# Fitting a minibinder to the F17 fimbrial protein

Let's begin with an arginine. It sits on a strand of our target, the F17 fimbrial protein of Escherichia coli, and places a positive charge in a site that also holds a nonpolar leucine and proline. Every structure and binding outcome here is computed, and none is measured.

The target: YDGKITFNGKVVDQTCSVTTESKNLTVKLPTVSANSLASSGKVVGLTPFTILLEGCNTPAVTGAQNVNAYFEPNANTDYTTGNLTNTASSGASNVQIQLLNADGVKAIKLGQAAAAQSVDTVAINDANVTLRYNAQYYATGVATAGDVTSTVNYTIAYQ

Our starting binder, 92 residues long: DKELREIVDKFFDYYEKNPDKSIEELKKKFFELQKDYLSKFPEDKQKKLREVHSKFFDVQMKNLKENPELLEHYKEVFYIVLVWSVEDIVGQ

Here is the predicted structure of the unmutated complex.
Amino acid sequence: YDGKITFNGKVVDQTCSVTTESKNLTVKLPTVSANSLASSGKVVGLTPFTILLEGCNTPAVTGAQNVNAYFEPNANTDYTTGNLTNTASSGASNVQIQLLNADGVKAIKLGQAAAAQSVDTVAINDANVTLRYNAQYYATGVATAGDVTSTVNYTIAYQ
Amino acid sequence: DKELREIVDKFFDYYEKNPDKSIEELKKKFFELQKDYLSKFPEDKQKKLREVHSKFFDVQMKNLKENPELLEHYKEVFYIVLVWSVEDIVGQ
């Protein structure tokens, strides 16, 4: 033979449900001065948010499992910065929304495959699981004043 | 978490009375207030918590000093993220 292709995959019996509240979240970041975003890489306005899961199978049923959100790439994804672009119609220039893990330090890299997105996992120990993240403003240059709006979809990933 | 809320409230009382202190001096106070709380955990967990809280503090305190009108926002952010980091690192 001239080559080999290996296919790897997984079938899981764990399915949590995303609560109704979490299916359509609105995260309001604080109003900030453009002066805090006056050069590329400046950040400000860290704001925690949660995704609530219910109806998870506990380890007694499925064995030990972990879960995280996978933030799906979309038209709002800047693949260079890993952030969400501003889609507001009269919006601020040179401002993006960065997602971070629960610690408020480790950035989530949008536009990467699930394994490379750097989203921390959470152990499933209860029927109810809380995923914890942060969002903040990220400057890609000298920011201008204006509204900031963006969106991202997510799916629940098991390990 | 009642204990972490008290730590955060005491820190921000100190900050509001000492707004001209350097980030380094403020960070020393921040960790002084956490000393007894952190001592409850195994030493490897204490080390991880100190590292994460130090990185968090440096960025967020700089942002607060540059945006004093966001004081109430950052008080809540400090509390929430401290609770989350403890639960993540200690394995709650």

The binder's helix 3 meets target Val44, Leu46 and Val105, and the following loop reaches target Ser36. Helix 4 runs past target Pro30, Leu46 and Pro48 to that arginine, Arg132. We compare each design with the best so far, which we call the working design.

## 1. L49I

Binder Leu49, in helix 3, has no lasting contact with the target. With L49I, the modelled complex seems more tightly bound, and we keep the mutation. Ile49 makes no lasting contact either, but binder Val52 and Ser85 now touch target Asp103. The branched side chain may act indirectly, by adjusting how the helices sit.

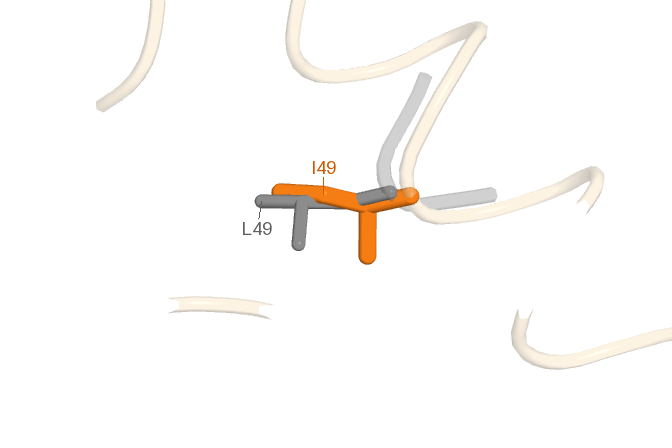
L49I, with the old side chain gray and the new one orange; target residues, blue in these close-ups, are too distant to appear here. Dashes in these pictures mark polar contacts in a single prediction; the description keeps to bonds found in a majority of the models.

## 2. N67D/V77A/E87D

In the binder's loop, Asn67 hydrogen-bonds to target Ser36. In helix 4, Val77 rests on target Leu46, and Glu87 forms a salt bridge with target Arg132. In this variant, the predicted interaction is about the same, so the working design stands.

Asp67 and Asp87 keep those partners, while Ala77 shifts to target Pro48. The mutations could each be neutral, or their effects could cancel.

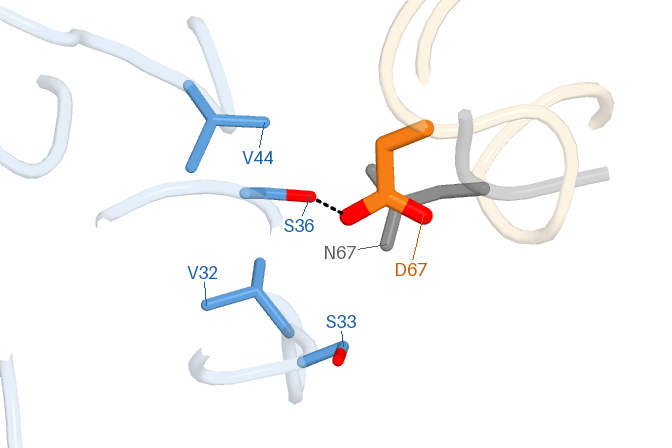
N67D beside target Val32, Ser33, Ser36 and Val44.

## 3. N63G/V77A/I80T

Binder Asn63, in helix 3, hydrogen-bonds to the backbone of target Val43 and touches Val44. In helix 4, Val77 and Ile80 lie against target Leu46 and Pro48, respectively. This variant is expected to bind slightly more tightly than the working design, and all three mutations carry forward.

Gly63 only grazes Val44, while Ala77 and Thr80 both meet Pro48. Binder Gln60 gains a hydrogen bond to target Gln136, and binder Glu66 a salt bridge to target Lys42. Smaller side chains may let the helices settle, though we cannot credit any single mutation.

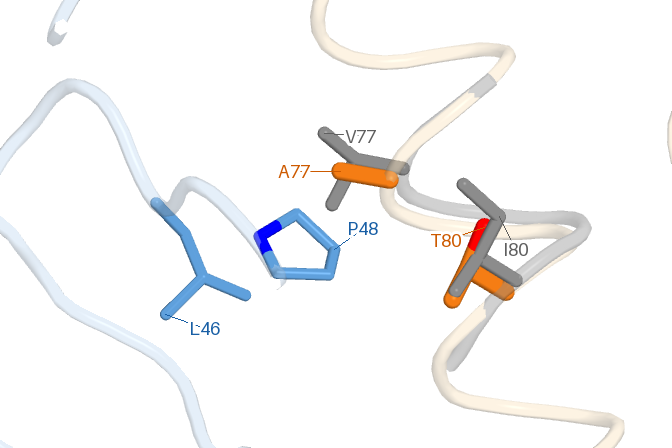
V77A/I80T beside target Leu46 and Pro48.

## 4. N67Y/W84Y/D88W

Binder Asn67 bonds to target Ser36. In helix 4, Trp84 spreads across target Pro48, Thr50, Ala102, Arg132 and Tyr133, while Asp88 just brushes Ala102. With these mutations, the modelled complex seems far more loosely bound, and we discard them.

Tyr67 lies against target Val32, Ser33 and Ser36, and Trp88 reaches target Asp120 and Thr121, but Tyr84 loses Thr50 and Tyr133. The smaller ring at 84 is one suspect, and the added bulk elsewhere is another.

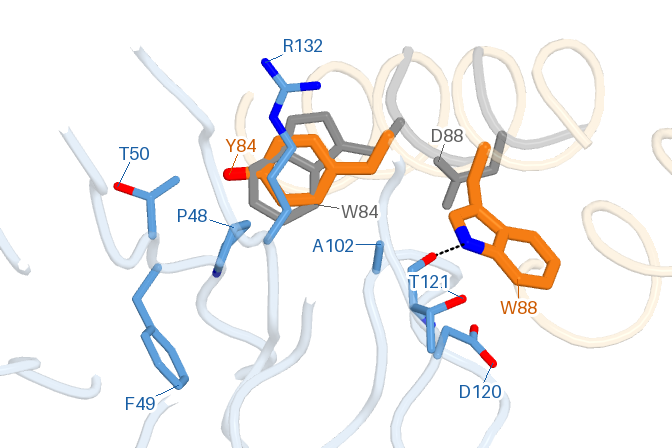
W84Y/D88W with target residues including Pro48, Thr50, Asp120, Thr121 and Arg132.

## 5. K55L/N67Q/V81Y

Binder Lys55, in helix 3, touches target Val105; Asn67 bonds to target Ser36; and Val81, in helix 4, touches target Asp103. In this variant, the predicted interaction is greatly weakened, so the working design stays.

The binder has no reliable pose, which leaves us without contacts to interpret. Tyrosine could crowd a space suited to valine, but that is only a guess.

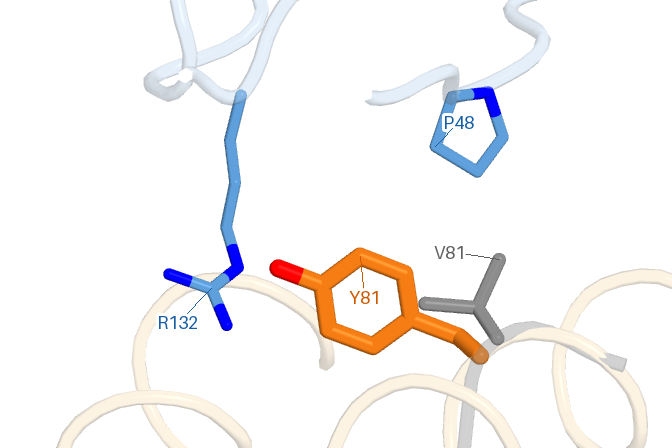
V81Y near target Pro48 and Arg132, with the old binder laid onto the new pose.

## 6. A77Y

Binder Ala77 sets its methyl group against target Pro48. The A77Y variant is predicted to bind far less tightly than the working design, so alanine stays.

Tyr77 touches target Leu46 and Pro48 and hydrogen-bonds to Asn134. But look at helix 3: binder Phe56 loses target Leu46 and Gly104, and binder Lys55 loses target Val105. The large ring probably makes its own contacts at the expense of the neighbouring helix.

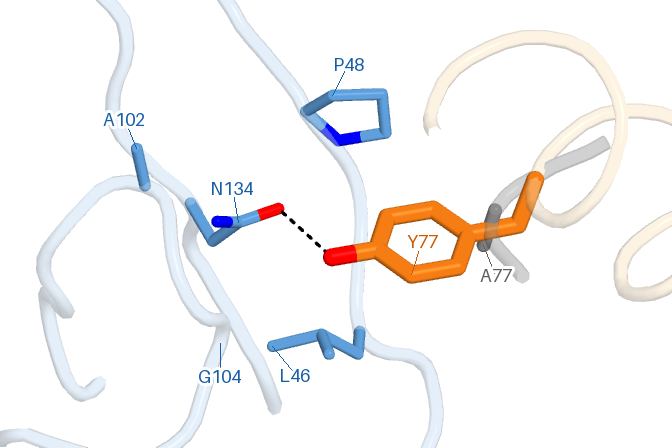
A77Y among target Leu46, Pro48, Ala102, Gly104 and Asn134.

## 7. V52R/F56R/G63I

These positions all lie in binder helix 3. Val52 skims target Asp103 and Val105, Phe56 rests on target Leu46 and Gly104, and Gly63 grazes target Val44. With these mutations, the modelled complex seems much more loosely bound, and we keep none.

Arg52 finds no lasting partner, and Ile63 touches target Val43 and Val44. Arg56 retains Leu46 and hydrogen-bonds to target Asn134 and the Asp103 backbone. Those bonds may not repay the cost of putting a charge beside leucine, though the other mutations could share the blame.

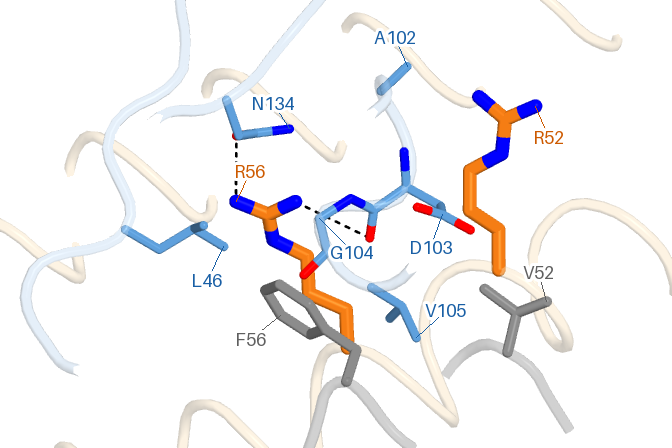
V52R/F56R with target residues including Leu46, Asp103, Val105 and Asn134.

## 8. Y74Q

Binder Tyr74, in helix 4, hydrogen-bonds to the backbone of target Gly45. In the Y74Q variant, the predicted interaction is preserved, and the working design is unchanged.

Gln74 loses that bond and only brushes target Leu46. Meanwhile binder Asn67 trades its bond to target Ser36 for contact with Val32 and Ser33, and binder Leu70 also reaches Val32. These loop contacts may compensate.

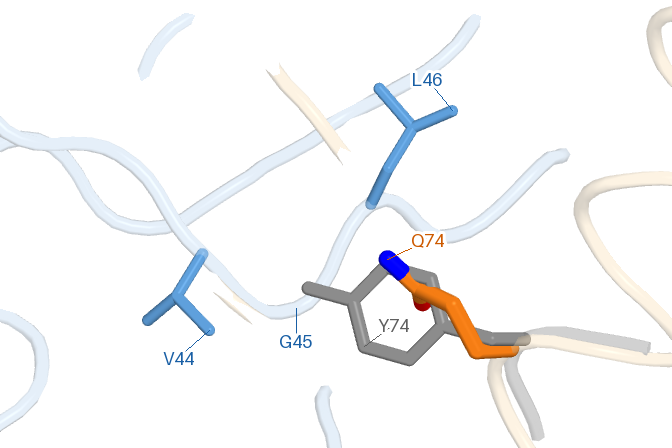
Y74Q beside target Val44, Gly45 and Leu46.

## 9. N67D

Now we change binder Asn67, the partner of target Ser36, on its own. The N67D variant is expected to bind more tightly than the working design, and takes its place.

Asp67 touches target Ser33 and hydrogen-bonds to its backbone. Binder Glu66, Leu70 and Tyr74 gain contact with target Ser36, Val32 and Val44, respectively. A carboxylate is a good hydrogen-bond acceptor and may anchor the loop. In design 2 it bonds to Ser36 instead, with no overall gain, so the accompanying residues seem to matter.

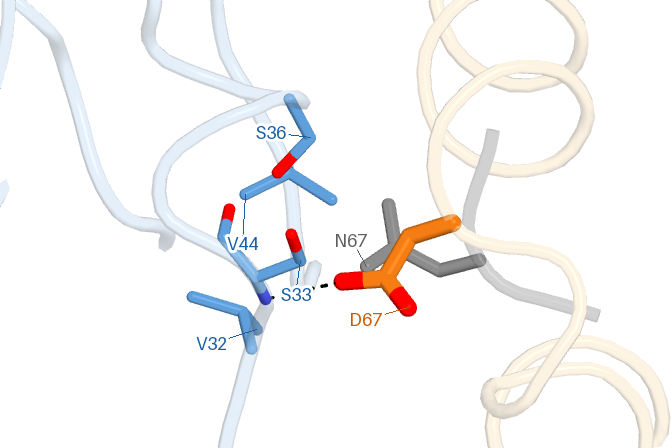
N67D with target Val32, Ser33, Ser36 and Val44.

## 10. E66D/L70V/A77Y

Binder Glu66, in helix 3, touches target Ser36 and pairs with Lys42. The loop's Leu70 lies on target Pro30 and Val32, and Ala77 on target Pro48. With these mutations, the modelled complex seems more loosely bound, so we leave them behind.

Asp66 keeps its partners, Val70 loses Pro30, and Tyr77 adds target Leu46. Binder Tyr74 lets go of target Val44 and Gly45. As in design 6, bulk at 77 may displace neighbours, although here its effect is not isolated.

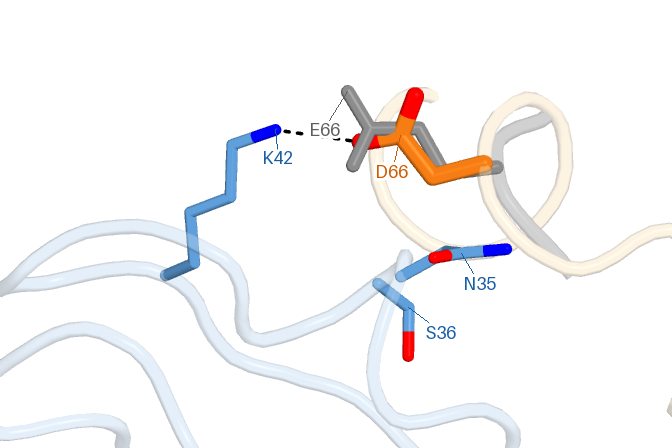
E66D beside target Asn35, Ser36 and Lys42.

## 11. Y74M/W84L/E87H

Along binder helix 4, Tyr74 meets target Val44 and Gly45, Trp84 covers the patch around target Pro48 and Arg132, and Glu87 pairs with that arginine. In this variant, the predicted interaction is greatly weakened, and we retain the working design.

Met74 only skims target Leu46, Leu84 touches just Arg132, and His87 has no lasting contact. Packing, a hydrogen bond and a salt bridge disappear together, and any of them may contribute.

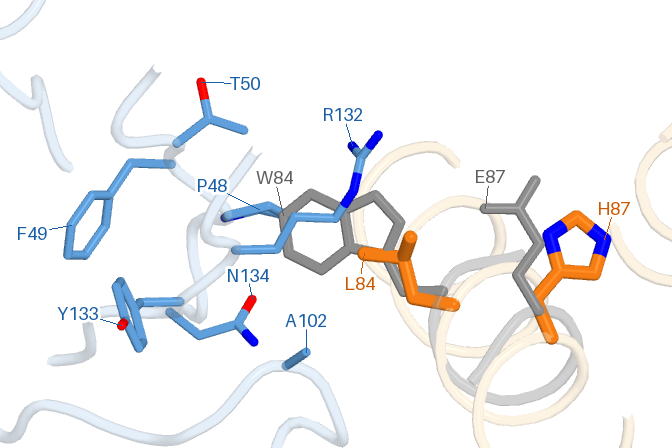
W84L/E87H with target residues including Pro48, Thr50, Ala102 and Arg132.

## 12. W84D

Here only binder Trp84 changes, where it lies across target Pro48, Thr50, Ala102, Arg132 and Tyr133. The W84D variant is predicted to bind less tightly than the working design, so tryptophan stays.

Asp84 forms a salt bridge with Arg132 but gives up the remaining patch, and binder Asp88 comes near the like charge of target Asp120. A charge pair apparently cannot replace the broad indole ring.

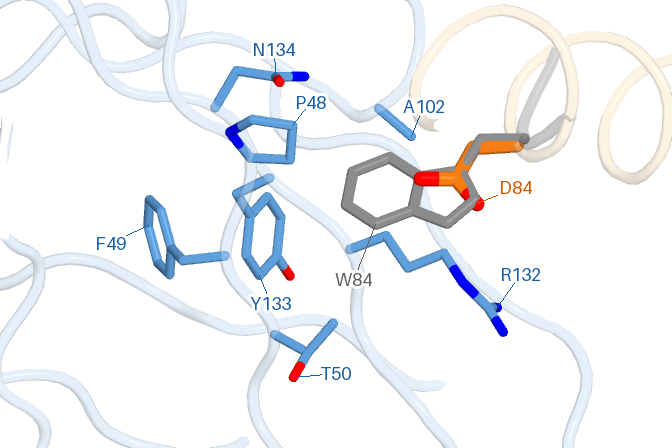
W84D with target residues including Pro48, Thr50, Arg132 and Tyr133.

## 13. T80Y

Binder Thr80, in helix 4, rests on target Pro48. With T80Y, the modelled complex seems about as tightly bound, and we stay with threonine.

Tyr80 still meets Pro48, although binder Ala77 loses it. Isoleucine, threonine and tyrosine all reach this proline from position 80, which suggests room for different shapes.

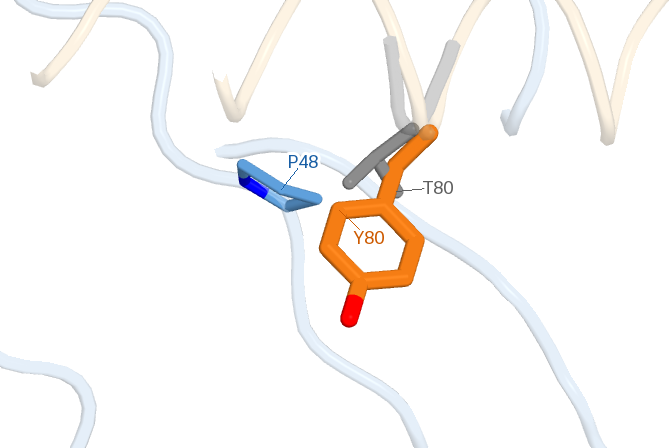
T80Y beside target Pro48.

## 14. W84E

We return to binder Trp84, on the patch around target Pro48 and Arg132, with glutamate, one carbon longer than aspartate. In the W84E variant, the predicted interaction is greatly weakened, and we drop the mutation.

Glu84 also pairs with Arg132 and leaves the rest of the patch, again pointing to lost ring packing. The contacts do not explain why it fares worse than aspartate.

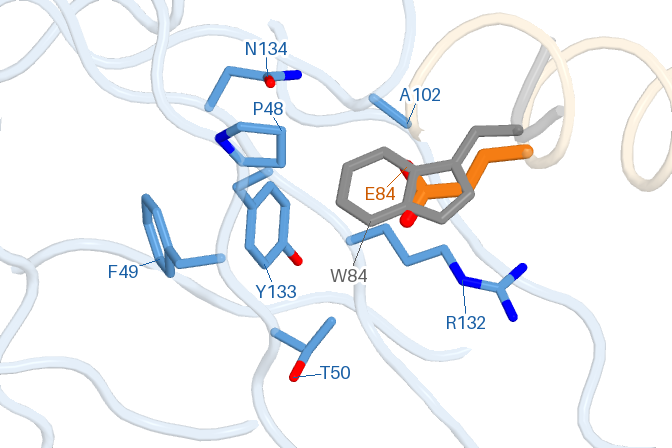
W84E with target residues including Pro48, Ala102, Arg132 and Tyr133.

## 15. E66Q

Binder Glu66 touches target Ser36 and forms a salt bridge with Lys42. The E66Q variant is expected to bind slightly less tightly than the working design, so glutamate remains.

Gln66 keeps Ser36 and adds a backbone hydrogen bond to it, but the salt bridge is gone. Since the side chains are similar in size, the charge probably makes a modest contribution.

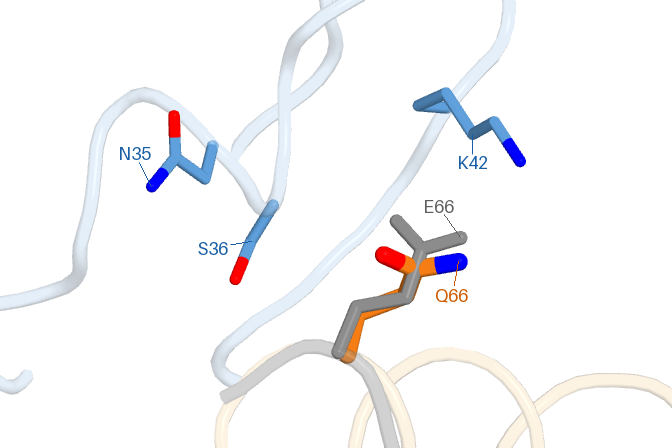
E66Q beside target Asn35, Ser36 and Lys42.

## 16. H73M

Binder His73, in helix 4, nestles against target Pro30, Gly45 and Thr47, and hydrogen-bonds to Thr47 and the Leu46 backbone. With H73M, the modelled complex seems more loosely bound, and we keep histidine.

Met73 still touches Pro30 and Gly45 but makes neither bond. This spot likely rewards histidine's ring nitrogens as well as its bulk.

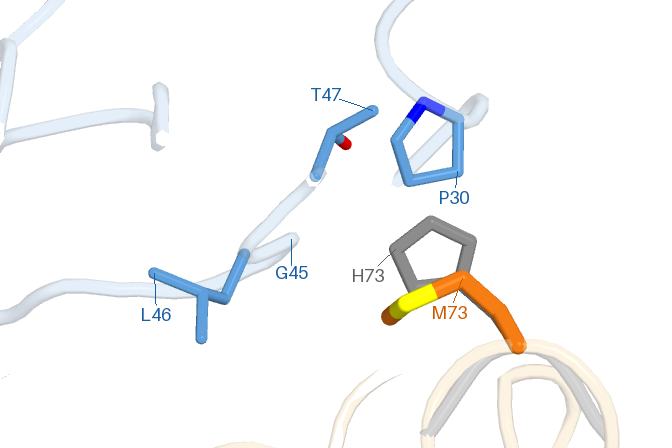
H73M among target Pro30, Gly45, Leu46 and Thr47.

## 17. V52K

Binder Val52, in helix 3, lightly brushes target Asp103 and Val105. In the V52K variant, the predicted interaction is preserved, and the working design stands.

Lys52 only grazes Asp103 and forms no salt bridge. The position is probably too peripheral for the opposite charges to help.

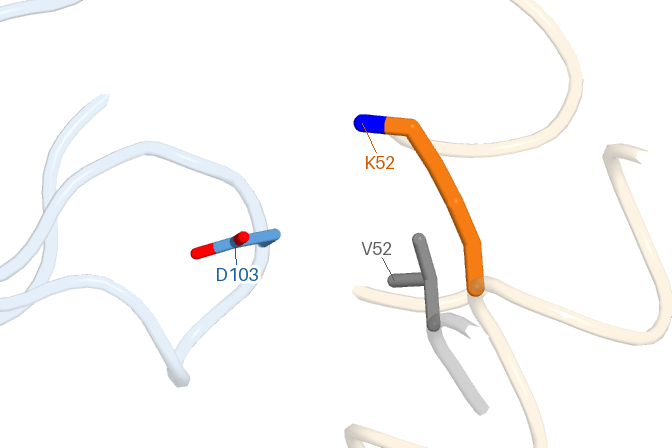
V52K beside target Asp103.

## What this target wants

The best overall is design 9, which carries L49I/N63G/N67D/V77A/I80T. It is predicted to bind far more tightly than the start, with a confidently modelled interface.

Its sequence: DKELREIVDKFFDYYEKNPDKSIEELKKKFFELQKDYLSKFPEDKQKKIREVHSKFFDVQMKGLKEDPELLEHYKEAFYTVLVWSVEDIVGQ

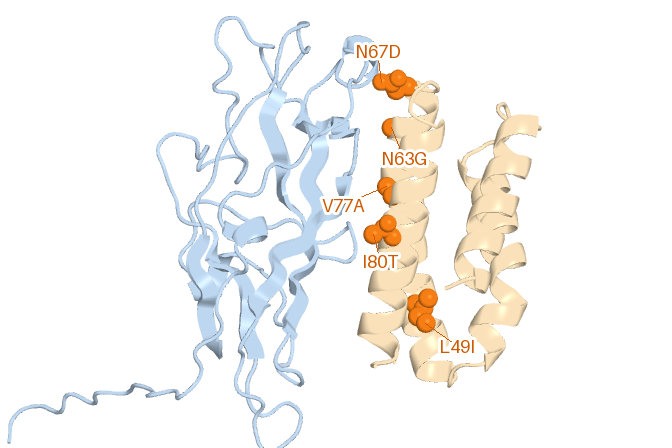
The whole final complex, with the target pale blue, the binder pale orange and side chains that differ from the start as orange spheres.

In binder helix 4, the predictions favor tryptophan at 84, spanning the patch around target Pro48 and Arg132, and a hydrogen-bonding histidine at 73 beside target Leu46 and Thr47. Between them, position 77 does best when small. Positions 74 and 80 look more forgiving.

In the binder's loop and helix 3, they favor aspartate at 67 against the backbone of target Ser33 and, more mildly, an acid at 66 facing target Lys42. Isoleucine at 49 appears to help indirectly. The best design also has Phe56 and Gln60 on target Leu46, a compact Gly63, and Glu87 paired with target Arg132, though none of these is tested alone.

The predictions argue against tyrosine at 77, methionine at 73, and trading the tryptophan for an acid, even one that pairs with the arginine. They favor side chains that let both helices rest on the target together.